# An antibody Fv against a methyltransferase DNA binding domain protein

The starting design is an antibody Fv that sits across the helices and loops of its target, a eukaryotic methylated-DNA-[protein]-cysteine S-methyltransferase DNA binding domain-containing protein.

Starting design: VH: EVQLQQSGAELVKPGASVKLSCTASGFDFTGNHFHWVKQRPEQGLEWIGRINPRKGVKKYDPKFQGKATITADTSSNTAYLQLSSLTSEDTAVYYCARLSFPLYWGQGTTLTVSS VL: DIVLTQSQKFMSTSVGDRVSVTCKASQNIGFKLAWYQQKPGQSPKALIYSAINRASGVPDRFTGSGSGTDFTLTISNVQSEDLAEYFCQQDKTTPWTFGGGTKLEIK

Target: MPRSDEAQAFFHAVYSAVQEIPHGKVTTYGHIAMLVGTPQRPRQVGVCLKHLPADPSQPFNHDNVPWQRVINSKGQISPRSQPGGSRSQADALQAEGVQVETNAMGEHSVDFSQYGWFPKLLPSEENDQGE

Backbone model:
Amino acid sequence: MPRSDEAQAFFHAVYSAVQEIPHGKVTTYGHIAMLVGTPQRPRQVGVCLKHLPADPSQPFNHDNVPWQRVINSKGQISPRSQPGGSRSQADALQAEGVQVETNAMGEHSVDFSQYGWFPKLLPSEENDQGE
Amino acid sequence: EVQLQQSGAELVKPGASVKLSCTASGFDFTGNHFHWVKQRPEQGLEWIGRINPRKGVKKYDPKFQGKATITADTSSNTAYLQLSSLTSEDTAVYYCARLSFPLYWGQGTTLTVSS
Amino acid sequence: DIVLTQSQKFMSTSVGDRVSVTCKASQNIGFKLAWYQQKPGQSPKALIYSAINRASGVPDRFTGSGSGTDFTLTISNVQSEDLAEYFCQQDKTTPWTFGGGTKLEIK
Repeated sequence: MPRSDEAQAFFHAVYSAVQEIPHGKVTTYGHIAMLVGTPQRPRQVGVCLKHLPADPSQPFNHDNVPWQRVINSKGQISPRSQPGGSRSQADALQAEGVQVETNAMGEHSVDFSQYGWFPKLLPSEENDQGE
Repeated sequence: EVQLQQSGAELVKPGASVKLSCTASGFDFTGNHFHWVKQRPEQGLEWIGRINPRKGVKKYDPKFQGKATITADTSSNTAYLQLSSLTSEDTAVYYCARLSFPLYWGQGTTLTVSS
Repeated sequence: DIVLTQSQKFMSTSVGDRVSVTCKASQNIGFKLAWYQQKPGQSPKALIYSAINRASGVPDRFTGSGSGTDFTLTISNVQSEDLAEYFCQQDKTTPWTFGGGTKLEIK
């Protein structure tokens, strides 16, 4: 189904914000929602990431949007947070040097004290010049 | 309906200052960056800078630092471009624009600097 | 600064033809390129964003392609109302920059 202009703008904003998460760091769906100006929409951030194309010919795709760097507020990798399941996301984080712990229930988690990234503004928004 | 409504044409003398306005409607003013672009027939389109109205954060092309000051008023949903120490080189059409999807341009404001 | 070069300043074509406008970036900008149409006396109107995506209300005869450094706007089945100047613009790195423009003349 074609997206409305508003929905496409939200997808674009979310993917752009996720592209600014530093290598080896993670943040939350809620924090991305806050950074793009819609703190009430963390679930919709998850929807955007679920629909991220794998096709590298798309402007936003699995190769250029670090979808693996977004996890839930408990520091856990959601079973429905990414295409291909939570193991694929854990593998991607481990490949960039993020330690992923697995509990007895098989749940994957990341320590925010070491790997969390929670700026008040996107890095692209912080650079005042000529003020 | 989305609109970027710009202020009317200006005729000013060299050395003066002018403040151009751009009022947004039909979309969230504080959730967007607003850009100013200068156009002259032989020089093409030149990006002046942008503002994030929510935080007042600004960026300028270095060529316009000292010439241009971009501000915003969130209570009136209006972005402003102030140009100082005007010369004939400042004679141009000035656009305000949203340059991230969805893309919108104002109608332009013609500034003529003439003695 | 990222320089965008539109090597053809003028192009002439006929109604029904296919024409391609090119834009070359001085460095890799990924997909961060837009195409605009500007008719005489009017403000620019967006045609393409993110290099390949058509803006709302733009006819499907306008197609964007390319990524990285080489970008093309293709107009199939050119119509008389396509008489305009066409600009590319990058949004990868500030200052944002525009191509010099390509004026399309229709005979």

None of these binders has been made or tested; structures and binding effects alike are predictions. Numbering is sequential along each chain. Binder residues are marked heavy or light, and all others belong to the target.

The heavy chain meets the target's acidic tail, where heavy His33 and Asn52 touch Glu125 and heavy Arg50 hydrogen-bonds to the Ser124 backbone. Heavy Phe101 lies against the target's first helix, while light Phe31, Ser50 and Ile52 gather around Pro59 in a target loop.

## CDR-H2 and the light-chain loops

Heavy Gly56 grazes Glu131, and light Ile52 rests on Pro59. Is changing heavy glycine 56 to isoleucine and light isoleucine 52 to arginine expected to increase affinity?

Prediction: No; a large decrease is expected, and the starting sequence remains the working design. No reliable pose emerges. Isoleucine may strain a turn suited to glycine, or arginine may fit poorly against proline.

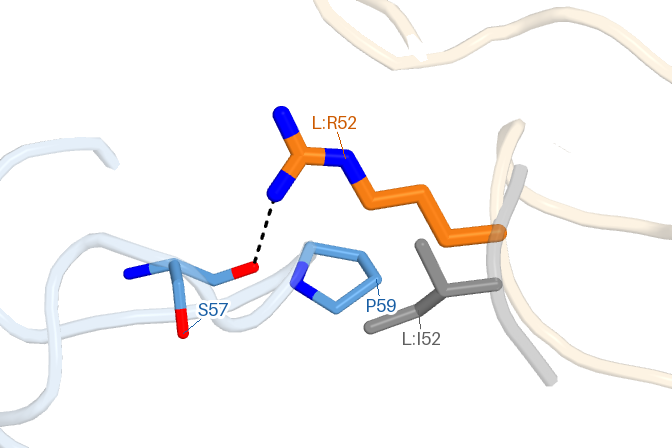
Light isoleucine 52 to arginine, with the old side chain gray, the new one orange, and target Ser57 and Pro59 blue. Dashes in these pictures mark polar contacts in a single prediction; the text goes by what most predictions agree on, which may be fewer bonds.

Heavy Val57 touches Asp128, and light Ser56 hydrogen-bonds to Asp5. Does heavy valine 57 to histidine, with light serine 56 to lysine, strengthen or weaken the complex?

Prediction: It weakens it, so neither is kept. The histidine lies against Leu121 and Asn127, and the lysine forms a salt bridge with Asp5. These contacts do not explain the loss, though exposed salt bridges often gain little over contact with water.

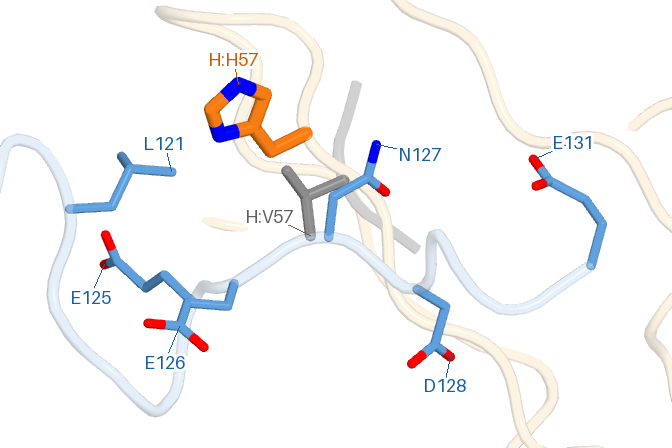
Heavy valine 57 to histidine, with target Leu121, Asn127 and Asp128.

Heavy Asn52 hydrogen-bonds to Glu125, while heavy Pro53 has no lasting target contact. Should heavy asparagine 52 to leucine, with heavy proline 53 to leucine, be considered a downgrade?

Prediction: No, an upgrade, and both enter the working design. Heavy Leu52 packs against Glu125, and heavy Leu53 still has no steady partner. The hydrogen bond appears dispensable; the gain could come from packing or from freeing the loop of proline's constraint.

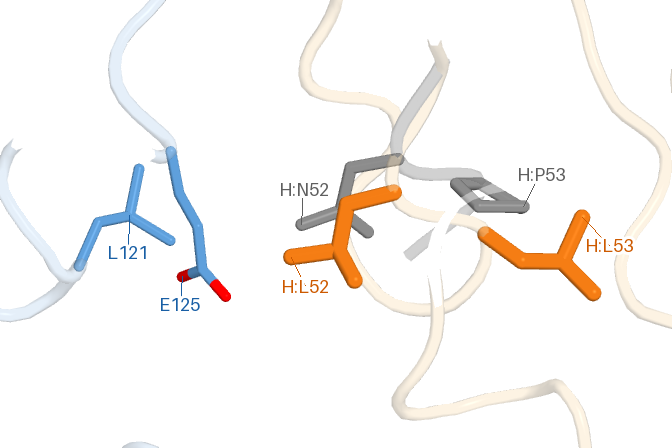
Heavy asparagine 52 and proline 53 to leucines, with target Leu121 and Glu125.

Heavy Lys55 leans on Leu121, and the heavy Lys58 backbone hydrogen-bonds to Asn127 and Asp128. What is the net effect on binding of heavy lysine 55 to leucine and heavy lysine 58 to arginine?

Prediction: Essentially none, and the lysines stay. The leucine only brushes Leu121. The arginine keeps the Asn127 bond, loses the Asp128 bond and reaches Glu131, so small changes may cancel.

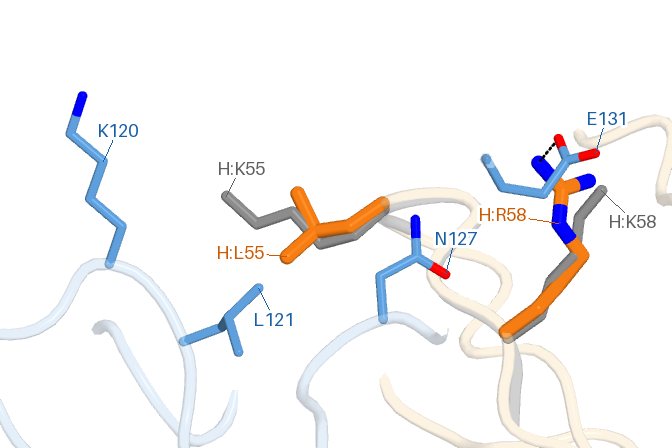
Heavy lysine 55 to leucine and lysine 58 to arginine, with target Leu121, Asn127 and Glu131.

While heavy Lys58 holds the tail, light Phe31 covers target Ser57, Gln58 and Pro59. Should we expect higher affinity from heavy lysine 58 to tyrosine and light phenylalanine 31 to glycine?

Prediction: No; a large decrease is expected. The tyrosine loses both backbone bonds, the glycine makes no steady contact, and light Ile52 leaves Pro59. Loosening two patches probably outweighs a new bond from heavy Lys55 to the Leu35 backbone.

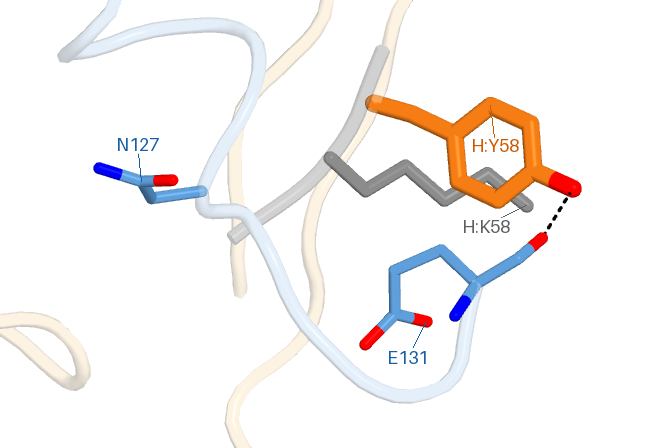
Heavy lysine 58 to tyrosine, with target Asn127 and Glu131.

Heavy Lys59 lies against Asp128, and light Lys32 hydrogen-bonds to Gln19. Does heavy lysine 59 to threonine, with light lysine 32 to aspartate, strengthen or weaken the complex?

Prediction: It weakens it greatly. The candidate cannot be placed with confidence, so there are no contacts to read. Making the binder more negative may be costly against a site with so many acidic residues.

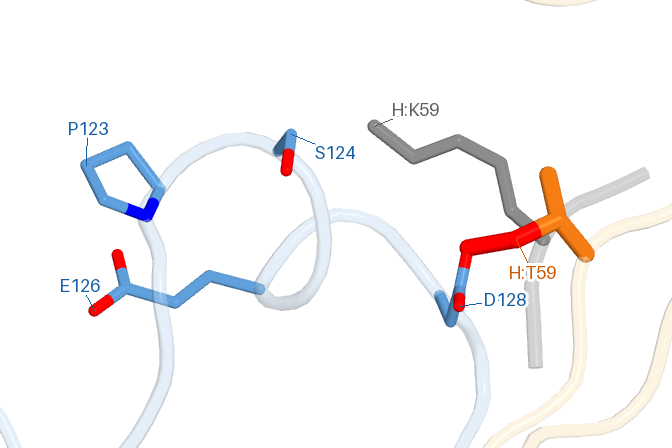
Heavy lysine 59 to threonine, with target Ser124, Glu126 and Asp128.

## CDR-H1, CDR-H3 and their surroundings

Heavy Thr30 has no steady target contact, and heavy Phe101 now covers Gln8, Ala9 and His12. Is heavy threonine 30 to valine, with heavy phenylalanine 101 to proline, a downgrade?

Prediction: No, an upgrade, and both are carried forward. The valine meets Phe10, Ala13 and Val36, while the proline keeps only His12. Heavy Phe29 gains contact with Asp5 and Glu6, and heavy Lys59 forms a salt bridge with Asp128. Trading a hydroxyl for a methyl plausibly suits the valine's nonpolar patch, though proline may also help by stiffening CDR-H3.

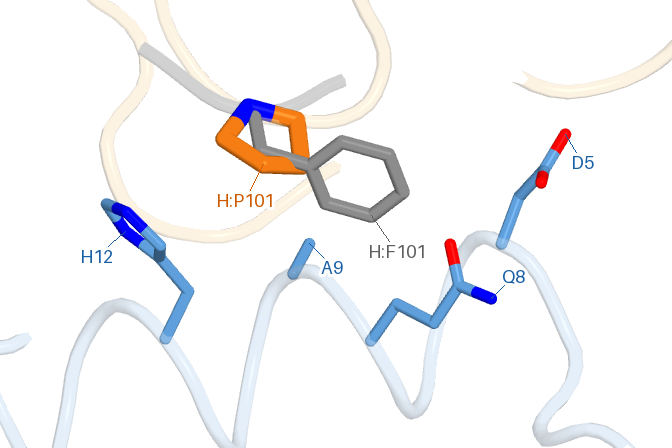
Heavy phenylalanine 101 to proline, with target Asp5, Gln8, Ala9 and His12.

Heavy Lys55 touches Leu121, and heavy Pro101 touches His12. What is the net effect of heavy lysine 55 to glutamate and heavy proline 101 to threonine?

Prediction: A net loss in binding. Both contacts survive and the threonine adds Gln8, but heavy Arg54 and Lys59 lose their bonds to the backbones of Leu35 and Glu126. Repulsion from the acidic tail or a looser CDR-H3 could be responsible.

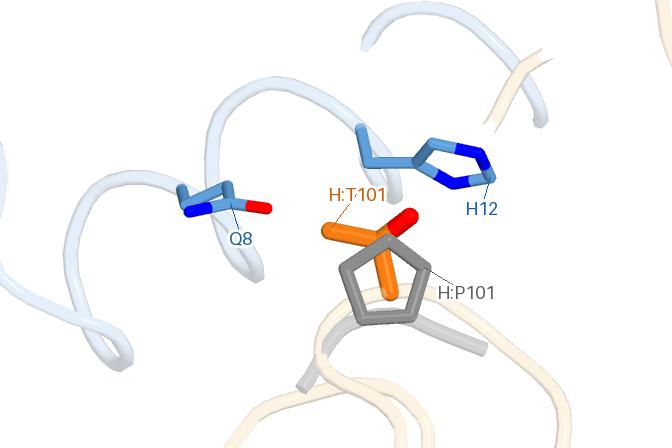
Heavy proline 101 to threonine, with target Gln8 and His12.

Heavy Ser100 skims His12, and light Phe31 spans target residues 57 to 59. Is heavy serine 100 to proline, with light phenylalanine 31 to leucine, expected to raise affinity?

Prediction: No; a steep drop is expected. Without a dependable pose, we can only suggest that consecutive prolines distort CDR-H3 or that leucine cannot replace a flat ring.

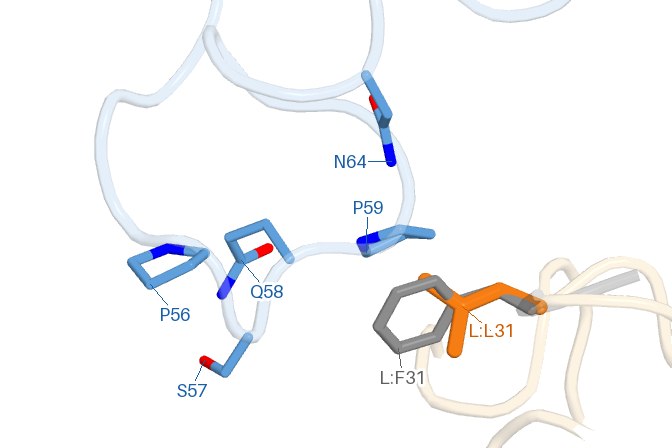
Light phenylalanine 31 to leucine, with target Ser57, Gln58 and Pro59.

Heavy Pro101 sits on His12, while light Ser56 now just reaches Asp5. Does heavy proline 101 to threonine, with light serine 56 to leucine, strengthen or weaken the complex?

Prediction: It weakens it sharply. The threonine again adds Gln8, and the leucine hardly meets Asp5. Heavy Lys59 loses its Glu126 bond and its Asp128 salt bridge. Both candidates with heavy Thr101 lose that Glu126 bond, suggesting that proline helps seat the whole heavy chain.

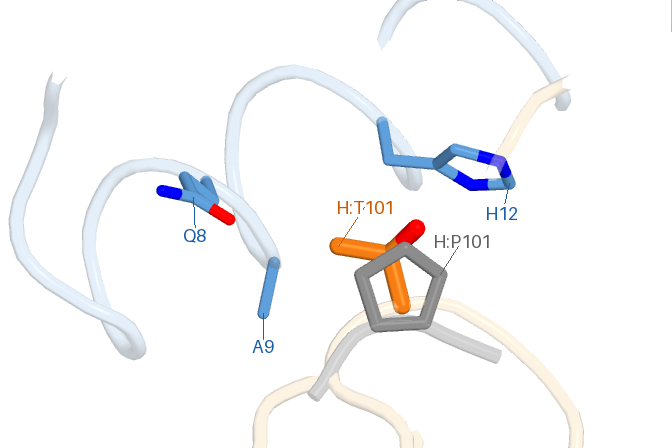
Heavy proline 101 to threonine, with target Gln8, Ala9 and His12.

Light Phe31 lies along the Pro59 loop, and light Tyr49, in the framework, hydrogen-bonds to Gln8. Should light phenylalanine 31 to serine, with light tyrosine 49 to phenylalanine, count as a downgrade?

Prediction: Yes, a large one. The serine reaches only Pro59, and the new phenylalanine touches Gln8 without a hydroxyl to bond with. Heavy-chain contacts with Leu35, Val36 and Glu125 also go, hinting that these light residues help orient the Fv.

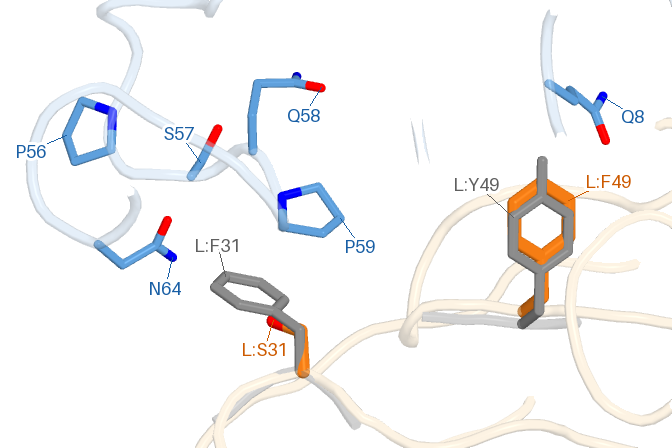
Light phenylalanine 31 to serine and tyrosine 49 to phenylalanine, with target Gln8, Ser57, Gln58 and Pro59.

Heavy Phe29 presses against Asp5 and Glu6, and heavy Ser100 grazes His12. What is the net effect of heavy phenylalanine 29 to asparagine and heavy serine 100 to arginine?

Prediction: A net gain in binding, and both join the working design. The asparagine only brushes Gly37. The arginine and light Tyr49 pack against His12, and heavy Pro101 gains Ala9, although heavy Val30 leaves Ala13 and Val36. Fuller packing around His12 may explain the gain, as may removing a greasy ring from beside two carboxylates.

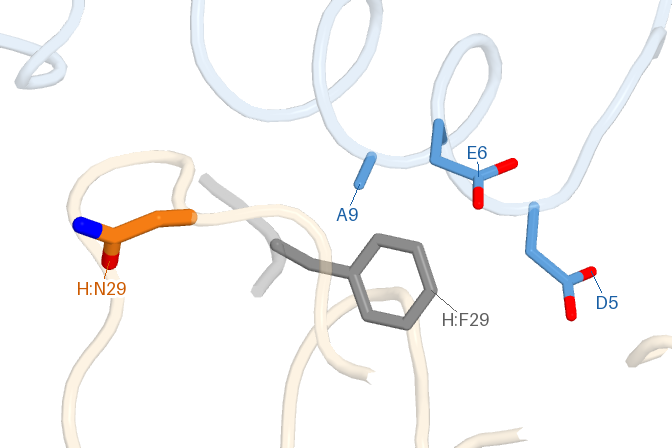
Heavy phenylalanine 29 to asparagine, with target Asp5, Glu6 and Ala9.

## Around CDR-L2 and CDR-H2

Light Tyr49 now rests on His12, and light Asn53 scarcely reaches Pro59. Is light tyrosine 49 to lysine, with light asparagine 53 to phenylalanine, expected to increase affinity?

Prediction: No; a decrease is expected. The lysine hydrogen-bonds to Gln8 and the phenylalanine meets Pro59, but these may not repay the loss of a ring against His12.

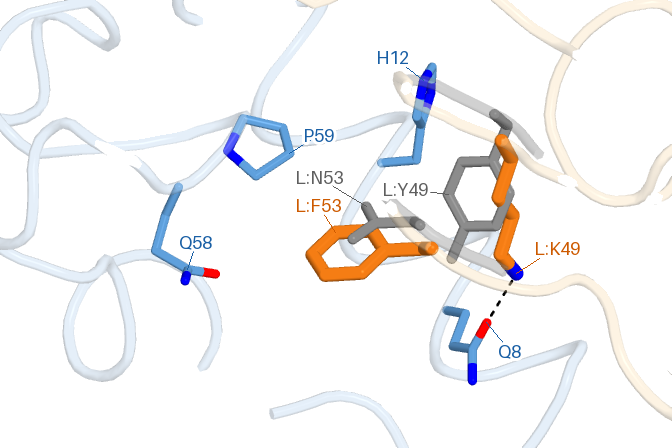
Light tyrosine 49 to lysine and asparagine 53 to phenylalanine, with target Gln8, His12 and Pro59.

Heavy Gly31 bonds backbone to backbone with Val36, and heavy Leu52 touches Glu125. Does heavy glycine 31 to methionine, with heavy leucine 52 to tryptophan, strengthen or weaken the complex?

Prediction: It does neither, and the working design stands. The methionine has no steady contact, but heavy Asn32 takes over bonding to Val36. The tryptophan spans Gly37 and Glu125 as heavy Arg54 and Lys55 lose their contacts, apparently an even trade.

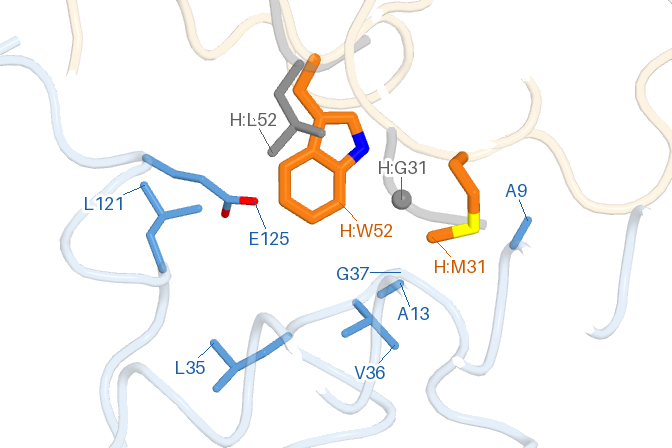
Heavy glycine 31 to methionine and leucine 52 to tryptophan, with target Val36, Gly37 and Glu125.

Heavy Leu52 rests on Glu125, while heavy Lys59 bonds to the Glu126 backbone and forms salt bridges with Asp128 and Glu131. Is heavy leucine 52 to histidine, with heavy lysine 59 to glutamine, a downgrade?

Prediction: No, essentially a lateral move, and it is not adopted. The histidine grazes Glu125, and the glutamine bonds to that residue's backbone. Heavy Lys55 forms a salt bridge with Glu125 and replaces heavy Arg54 at Leu35, which may offset the lost charge pairs.

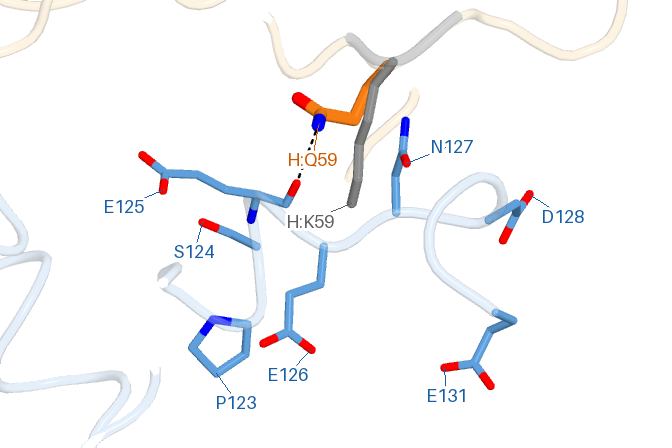
Heavy lysine 59 to glutamine, with target Glu125, Glu126, Asp128 and Glu131.

## The whole interface

The best design carries six substitutions, giving heavy Asn29, Val30, Leu52, Leu53, Arg100 and Pro101. Its interface is confidently modelled, and it is predicted to bind far better than the start.

Final design: VH: EVQLQQSGAELVKPGASVKLSCTASGFDNVGNHFHWVKQRPEQGLEWIGRILLRKGVKKYDPKFQGKATITADTSSNTAYLQLSSLTSEDTAVYYCARLRPPLYWGQGTTLTVSS VL: DIVLTQSQKFMSTSVGDRVSVTCKASQNIGFKLAWYQQKPGQSPKALIYSAINRASGVPDRFTGSGSGTDFTLTISNVQSEDLAEYFCQQDKTTPWTFGGGTKLEIK

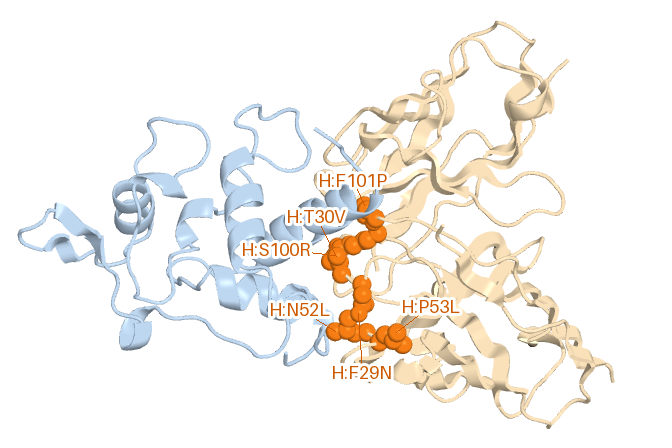
The final complex, with the target pale blue, the binder pale orange and the changed side chains as orange spheres.

What does this target want? Substitutions come in pairs here, so lessons about single positions are inferences. On the first helix, the predictions favor a small nonpolar side chain at heavy 30 against Phe10, with heavy Arg100, rigid heavy Pro101 and aromatic light Tyr49 around His12. At Pro59 they favor aromatic light Phe31 and aliphatic light Ile52. Toward the acidic tail they favor a positively charged CDR-H2 that bonds to the target's backbone, though the exact salt bridges and the side chain at heavy 52 seem negotiable.

The predictions argue against shrinking light Phe31, putting threonine at heavy 101, or turning interface lysines acidic. They also discourage gaining one local contact at the price of others across the interface.